The target was a bacterial DUF2087 domain-containing protein.

Target sequence: MDDALKPYLDAESRITRWPTRKMKQDRAPLLAYLAAKFALGTFYNEKQVNELLKQWHTFEDWALLRRELIEQGYLQRNANGQAYWRTPGEKAYQDKEF

Starting nanobody, numbered sequentially along the chain: QVQLQESGGGLVQAGSSLRLACAATGSLSSFGLVGWYRQAPGKQRGMVAIIASNGFAVYADSVKGRFTISRDNAKNTVYLQMNSLKPEDTATYYCHALLKGVTVPYPNEGIYWGQGTQVTVSS

A model of the two together, with the target as the first chain:
């Protein structure tokens, strides 16, 4: 677990707030933590993504977290959003200051 | 340990077909998602097609209707049938597999890539 995340976690290991613009460096570790909750090798529909995110955060903004996971490259989806999956090859992309 | 080996690439004329195969050591049934990514020079590696263990497949828009992915768990092989090939399909094609059910711990266990096979489509 990344020590930078500890101030954001409650006793049940859920994310309690989204890092402010002044603390934006904490966003990537937080998104990586959330991405790790998704099983590799699995398609999720959007409802399933939302339900998983609801399990792991407390501030009722799964739409924000889902969007950030996609935009920052932790999840991928097809164009119509029928299927989401964990981004393969994260290590290959990390060579580019990911 | 799992290794993925691609075959079936080559140089073909536009409009031709190719069938890529990806043989896995070990059991393909352990993988929840298997598929193909491709990378052209100067571009990022992009999804071409992936297929779940239940047969549901997802395709890049640029290949829909022309490419078909399939998996044969008995032969431990994933196939990509590529029809109506275009010069824009020229790329290195990588076989890719994700183990079913791996959530923690991160890091890299459960993510596998082949070495790639070149497909070149001339006009």
């Amino acid at each position: 677990m990344d020590d930078a995340l500890k101030p954001y976690l409650d006793a049940e290991s859920r994310i309690t707030r989204w890092p402010t613009r002044k603390m934006k460096q904490d966003r990537a570790p937080l998104l990586a933590y959330l991405a790790a909750k998704f099983a590799l090798g699995t398609f999720y529909n959007e409802k399933q993504v939302n339900e998983l995110l609801k399990q792991w955060h407390t501030f009722e903004d799964w739409a924000l977290l889902r969007r950030e996971l996609i935009e920052q490259g932790y999840l991928q989806r097809n164009a119509n959003g029928q299927a989401y999956w964990r981004t393969p090859g994260e290590k290959a992309y990390q060579d580019k200051e990911f | 340990q799992v290794q993925l080996q691609e075959s079936g690439g080559g140089l073909v004329q536009a409009g031709s077909s190719l069938r890529l195969a990806c043989a896995a050591t070990g059991s393909l049934s352990s993988f929840g998602l298997v598929g193909w990514y491709r990378q052209a020079p100067g571009k990022q590696r992009g999804m071409v097609a992936i297929i779940a263990s239940n047969g549901f497949a997802v395709y890049a828009d640029s290949v829909k209707g022309r490419f078909t992915i399939s998996r044969d768990n008995a032969k431990n092989t994933v196939y990509l049938q590529m029809n109506s090939l275009k010069p824009e399909d020229t790329a290195t094609y990588y076989c890719h597999a994700l183990l079913k059910g791996v959530t923690v711990p991160y890091p890299n266990e459960g993510i596998y890539w082949g070495q790639g096979t070149q497909v070149t489509v001339s006009s």

Every structure and effect reported here was computed rather than measured.

## Candidate 1: position 33

The binder's Leu33, in CDR1, was changed to Arg. The starting design had no reliable pose, so the leucine's contacts were unknown. The swap was predicted to be worse than the start and was discarded. The pose remained uncertain, leaving no contacts to explain why.

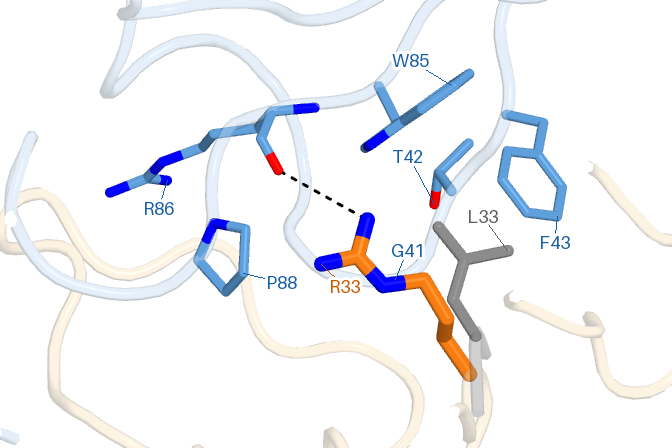
Leu33 to Arg with target Gly41, Thr42, Phe43 and Trp85, showing the old side chain in gray, the new in orange and target residues in blue. The close-ups each come from a single predicted structure, whose polar contacts are dashed; the text goes by what most predictions agree on, which may be fewer bonds.

## Candidate 2: position 32

The neighboring Gly32, also without assignable contacts, became Leu. In the model, this appeared to leave the binder worse at binding, and it was dropped. The complex was again too uncertain to interpret.

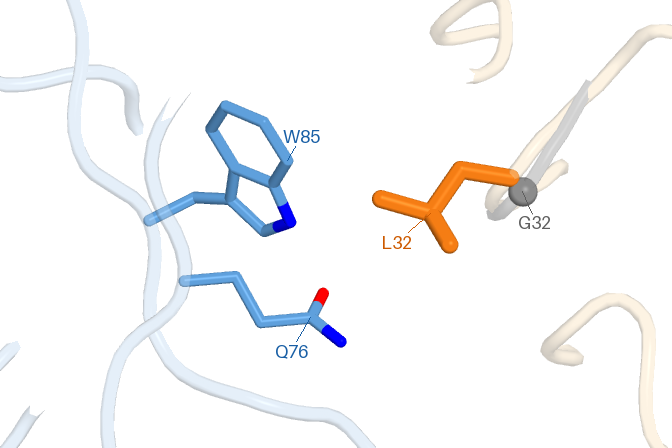
Gly32 to Leu with target Gln76 and Trp85, the old binder laid onto the new pose.

## Candidate 3: position 33

Leu33 to Tyr placed an aromatic ring in CDR1 of the still unplaced binder. Weaker binding was computed, so the start remained the running best. No dependable pose emerged, although both unfavorable replacements here were larger than leucine.

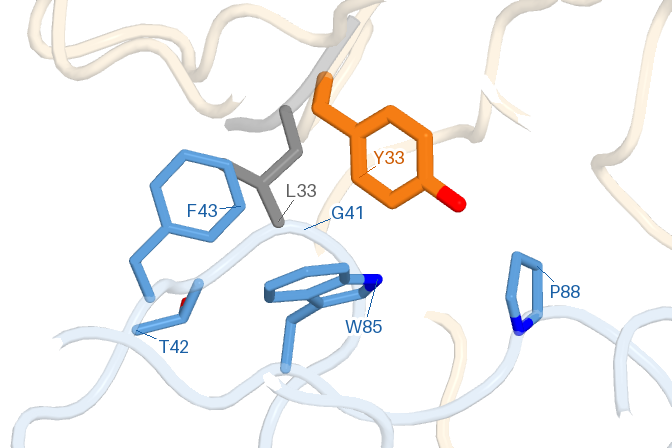
Leu33 to Tyr with target Gly41, Thr42, Phe43 and Trp85.

## Candidate 4: position 98

Leu98 to Glu introduced an acid into CDR3, at a position with no established contacts. The predicted verdict on binding was strongly favorable, and this became the running best. The binder now had a well-defined pose, with Glu98 resting against the target's Leu40 and hydrogen-bonding to the backbone of Gly41. Glutamate probably anchored the loop by pairing a short nonpolar stem with a hydrogen-bond acceptor, which leucine lacks.

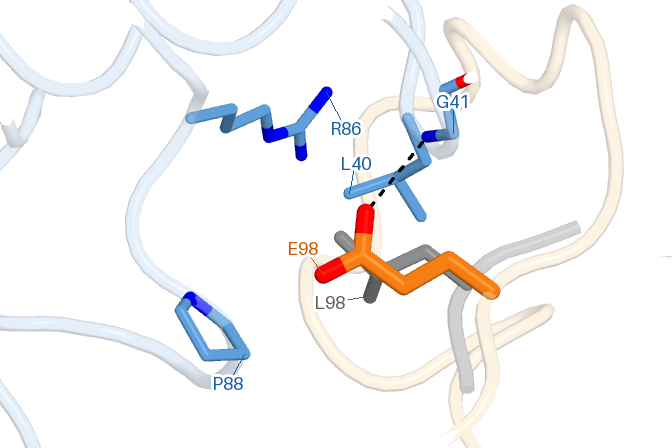
Leu98 to Glu with target Leu40, Gly41, Arg86 and Pro88.

## Candidate 5: position 104

Val104, in CDR3, grazed the target's Ala36 and Arg86 and was changed to Pro. Against the running best, the variant roughly tied on predicted affinity and was not kept. Proline lay against the target's Leu40, suggesting that either compact nonpolar residue could be accommodated.

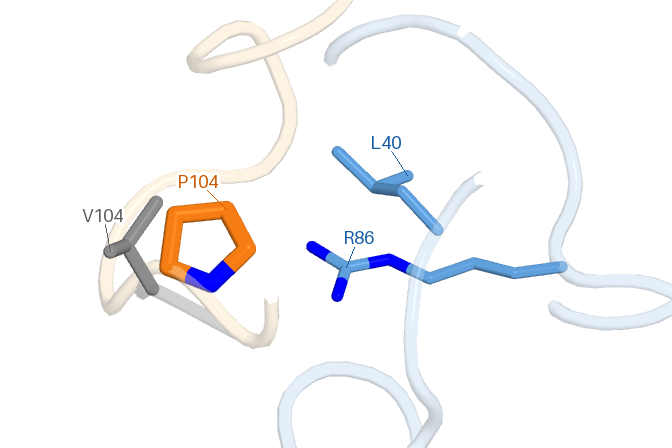
Val104 to Pro with target Leu40 and Arg86.

## Candidate 6: position 107

Pro107 to Ser replaced a CDR3 residue that rested on the target's Gly89 and Glu90. Following the swap, the modelled complex was about equally stable, and proline was retained. Serine only brushed the target's Gly89 and Gln94, so the lost packing apparently contributed little.

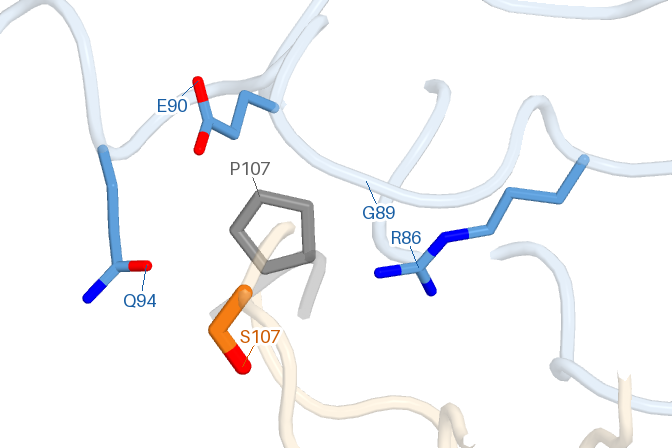
Pro107 to Ser with target Arg86, Gly89, Glu90 and Gln94.

## Candidate 7: position 32

Gly32, now in light contact with the target's Gly41, became Asp. The candidate was predicted to be far worse than the running best and was rejected. The defined pose disappeared. A charged side chain may have been hard to fit so near the target's backbone, or CDR1 may have needed glycine's flexibility.

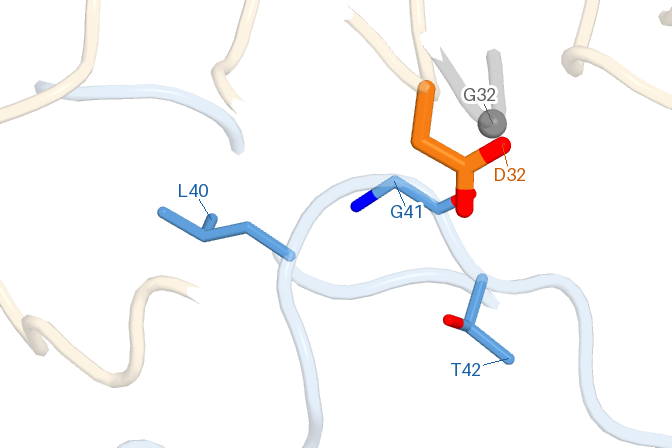
Gly32 to Asp with target Leu40, Gly41 and Thr42.

## Candidate 8: position 58

Val58 to Leu enlarged a CDR2 residue nestled against the target's Phe43, Asn78 and Trp85. In the model, the binder appeared much worse at binding, so valine stayed. The binder could no longer be placed reliably. Since both residues are hydrophobic, shape was the likely cause: leucine reaches farther and branches later, perhaps crowding the aromatic rings.

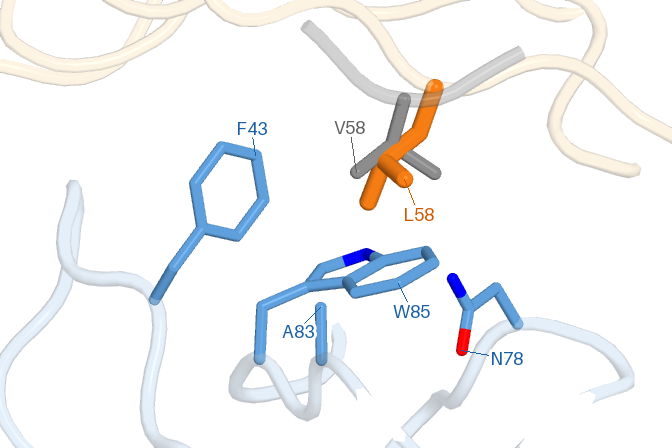
Val58 to Leu with target Phe43, Asn78, Ala83 and Trp85.

## Candidate 9: position 99

Leu99, a CDR3 residue skimming the target's Leu40 and Gly41, was exchanged for Ile. Computed binding was essentially unaltered, and the running best stood. Isoleucine made the same glancing contacts, which suggested that branching mattered little at this peripheral position.

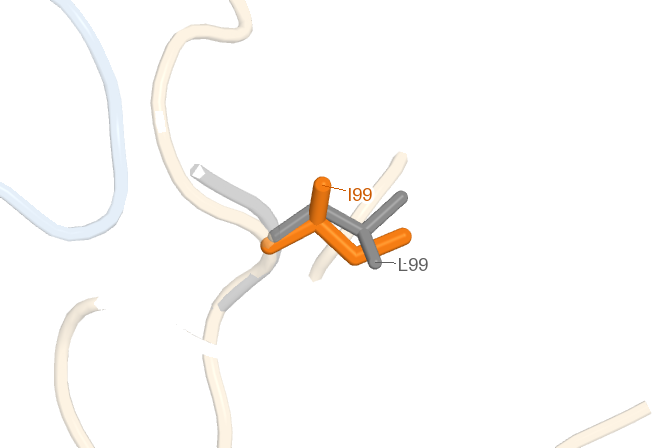
Leu99 to Ile, with no target residue close enough to be drawn.

## Candidate 10: position 99

Leu99 to Val shortened the same side chain beside the target's Leu40 and Gly41. The predicted verdict was neutral, and the swap was set aside. Valine kept those faint contacts, while the binder's Leu33 lost its packing with the target's Thr42 at no evident cost. Position 99 seemed indifferent among these aliphatic residues.

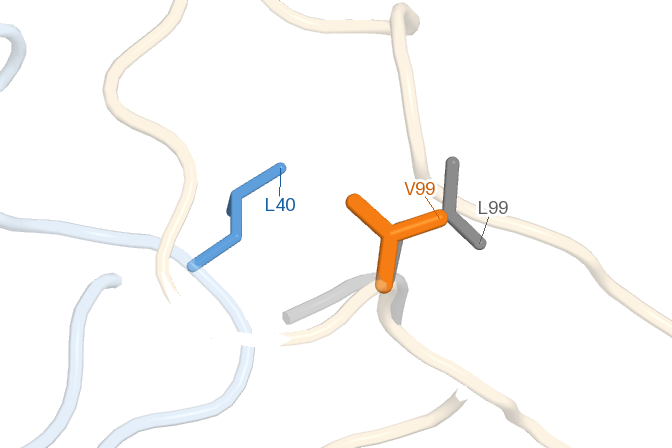
Leu99 to Val with target Leu40.

## Candidate 11: position 110

Gly110, in CDR3, lay just within reach of the target's Leu40 and became Ile. The variant lost to the running best on predicted affinity and was discarded. Isoleucine packed against Leu40, and the binder's Thr103 gained contact with the target's Phe38, but the binder's Glu98 and Val102 both stopped packing against Leu40. The added bulk seemed to displace more useful contacts than it supplied.

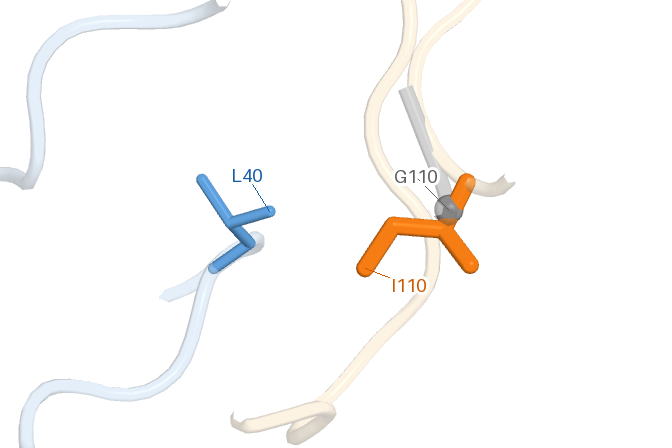
Gly110 to Ile with target Leu40.

## Candidate 12: position 32

Gly32 to Met put a flexible, uncharged side chain where the binder grazed the target's Gly41. The modelled complex was far less stable afterward, and glycine was retained. Once more, no trustworthy pose remained. With Leu, Asp and Met all unfavorable, lack of space or a need for glycine's backbone freedom was a likelier explanation than charge.

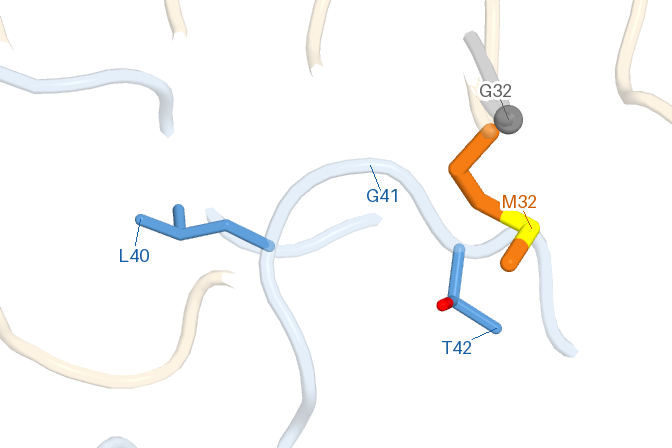
Gly32 to Met with target Leu40, Gly41 and Thr42.

## Candidate 13: position 111

Ile111 to Ala trimmed a CDR3 residue that packed against the target's Leu40 and Pro88. The candidate was predicted to be better and became the running best, with Glu98 carried forward. Alanine made only marginal contact with Leu40. The contacts alone did not explain the gain, though removing bulk may have let the loop settle more comfortably.

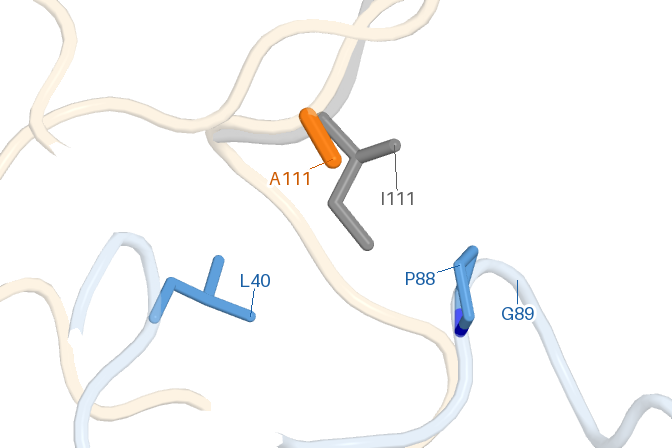
Ile111 to Ala with target Leu40, Pro88 and Gly89.

## Candidate 14: position 33

Leu33, which lay across the target's Gly41, Thr42 and Phe43, became Phe. In the model, this appeared to impair binding, and leucine stayed. Phenylalanine kept those partners and reached the target's Trp85, while the binder's Phe56 gained contact with the target's Ala83. The extra contacts did not account for the decline, but Arg and Tyr had also fared worse, consistent with a size limit.

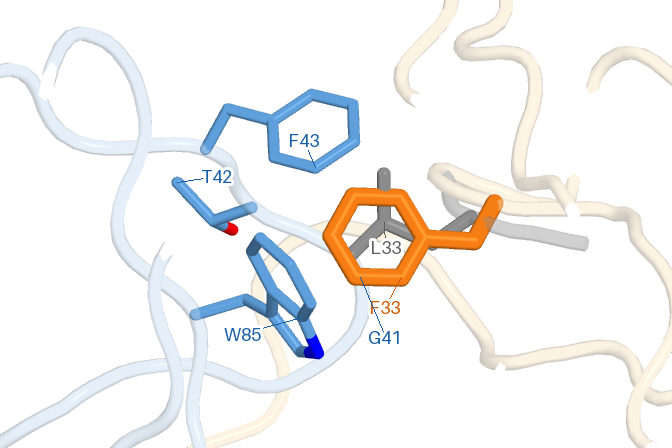
Leu33 to Phe with target Gly41, Thr42, Phe43 and Trp85.

## Candidate 15: position 108

Asn108 to Asp altered a CDR3 residue that packed against the target's Leu40 and hydrogen-bonded to its Arg86. Tighter binding was computed, and the swap joined Glu98 and Ala111 in the running best. Aspartate gave up both interactions and merely brushed the target's Glu90. Instead, the binder's Val104 packed against Leu40, and the backbone of its Pro105 hydrogen-bonded to Arg86. The benefit thus probably came from a rearranged loop, as no salt bridge appeared.

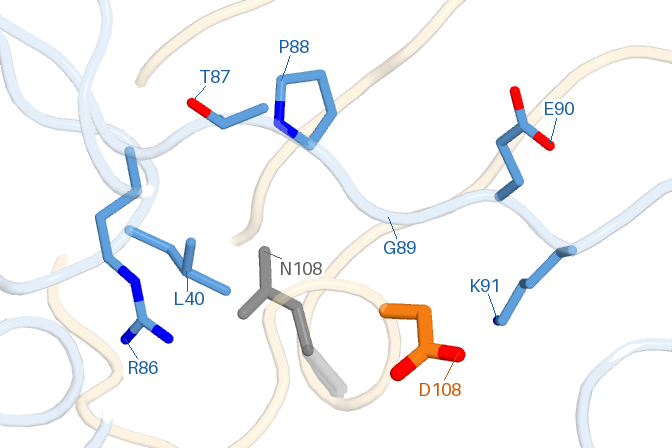
Asn108 to Asp with target Leu40, Arg86, Pro88, Glu90 and Lys91.

## Candidate 16: position 52

Ala52, in CDR2, rested on the target's Phe43 and was changed to Asp. The predicted effect on binding was neutral, so alanine was kept. Aspartate preserved the contact, perhaps using its methylene group while the carboxylate faced solvent.

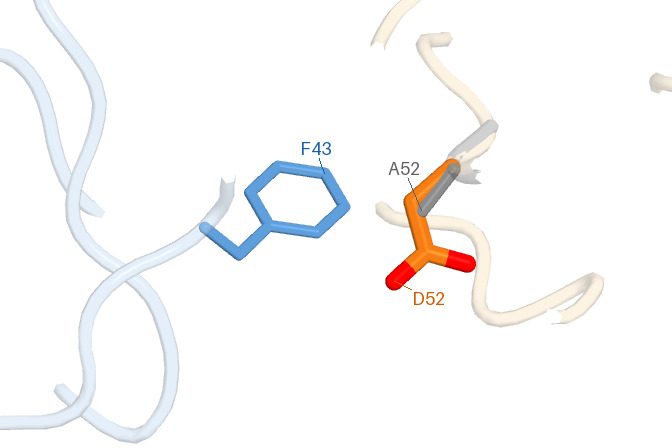
Ala52 to Asp with target Phe43.

## Candidate 17: position 105

Pro105 to Gly replaced the CDR3 residue whose backbone hydrogen-bonded to the target's Arg86. Against the running best, the variant lost on predicted affinity and was rejected. Glycine made no persistent target contact, and the backbone of the binder's Val104 also lost its hydrogen bond to Arg86. Proline's rigid ring had probably held both backbone carbonyls toward the arginine.

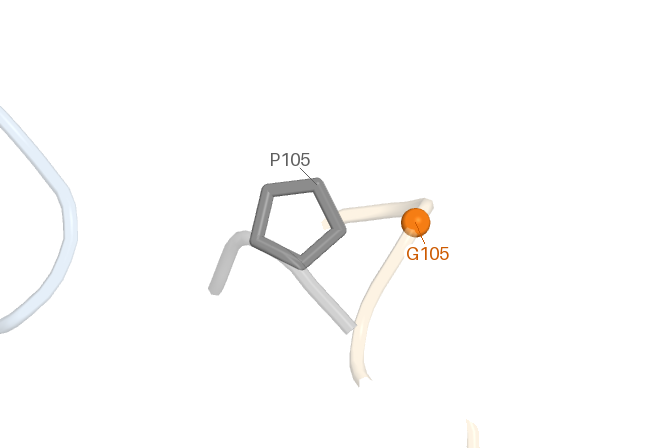
Pro105 to Gly, the old binder laid onto the new pose, with no target residue close enough to be drawn.

## What the target favored

The best design was candidate 15, combining Leu98 to Glu, Ile111 to Ala and Asn108 to Asp. It had a well-defined modelled interface and was predicted to bind far better than the start.

Final sequence: QVQLQESGGGLVQAGSSLRLACAATGSLSSFGLVGWYRQAPGKQRGMVAIIASNGFAVYADSVKGRFTISRDNAKNTVYLQMNSLKPEDTATYYCHAELKGVTVPYPDEGAYWGQGTQVTVSS

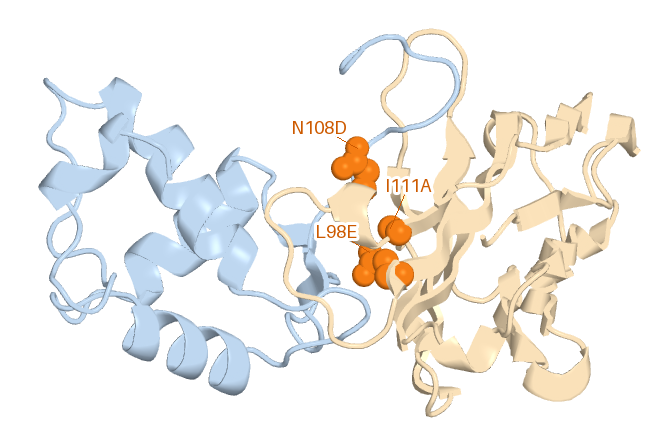
The whole final complex, with the target in pale blue, the binder in pale orange and side chains differing from the start as orange spheres.

The predictions favored a binder that gripped the target's loop from Ala39 to Gly41 with CDR3. This called for glutamate at binder position 98, accepting a hydrogen bond from Gly41, and for compact nonpolar residues, Val102 and Val104, against Leu40. The binder's Gly101 and Val102 also hydrogen-bonded to Leu40, backbone to backbone. The target's Arg86 was met by the backbone of Val104 and Pro105, with proline preferred to glycine at 105 and aspartate to asparagine at 108.

The target's Phe43 and Trp85 formed an aromatic patch covered by the binder's Leu33, Met47, Ile50, Ala52, Phe56 and Val58, where the predictions favored leucine at 33 and the short, branched valine at 58. The target's Pro88 was enclosed by the binder's Tyr37, His96, Pro107 and Trp113. Binder positions 52, 99, 104 and 107 tolerated the swaps tried.

Above all, the predictions favored avoiding added bulk: glycine at binder positions 32 and 110, alanine at 111, and no enlargement at 33 or 58. A well-seated loop appeared to matter more than additional contacts from larger side chains.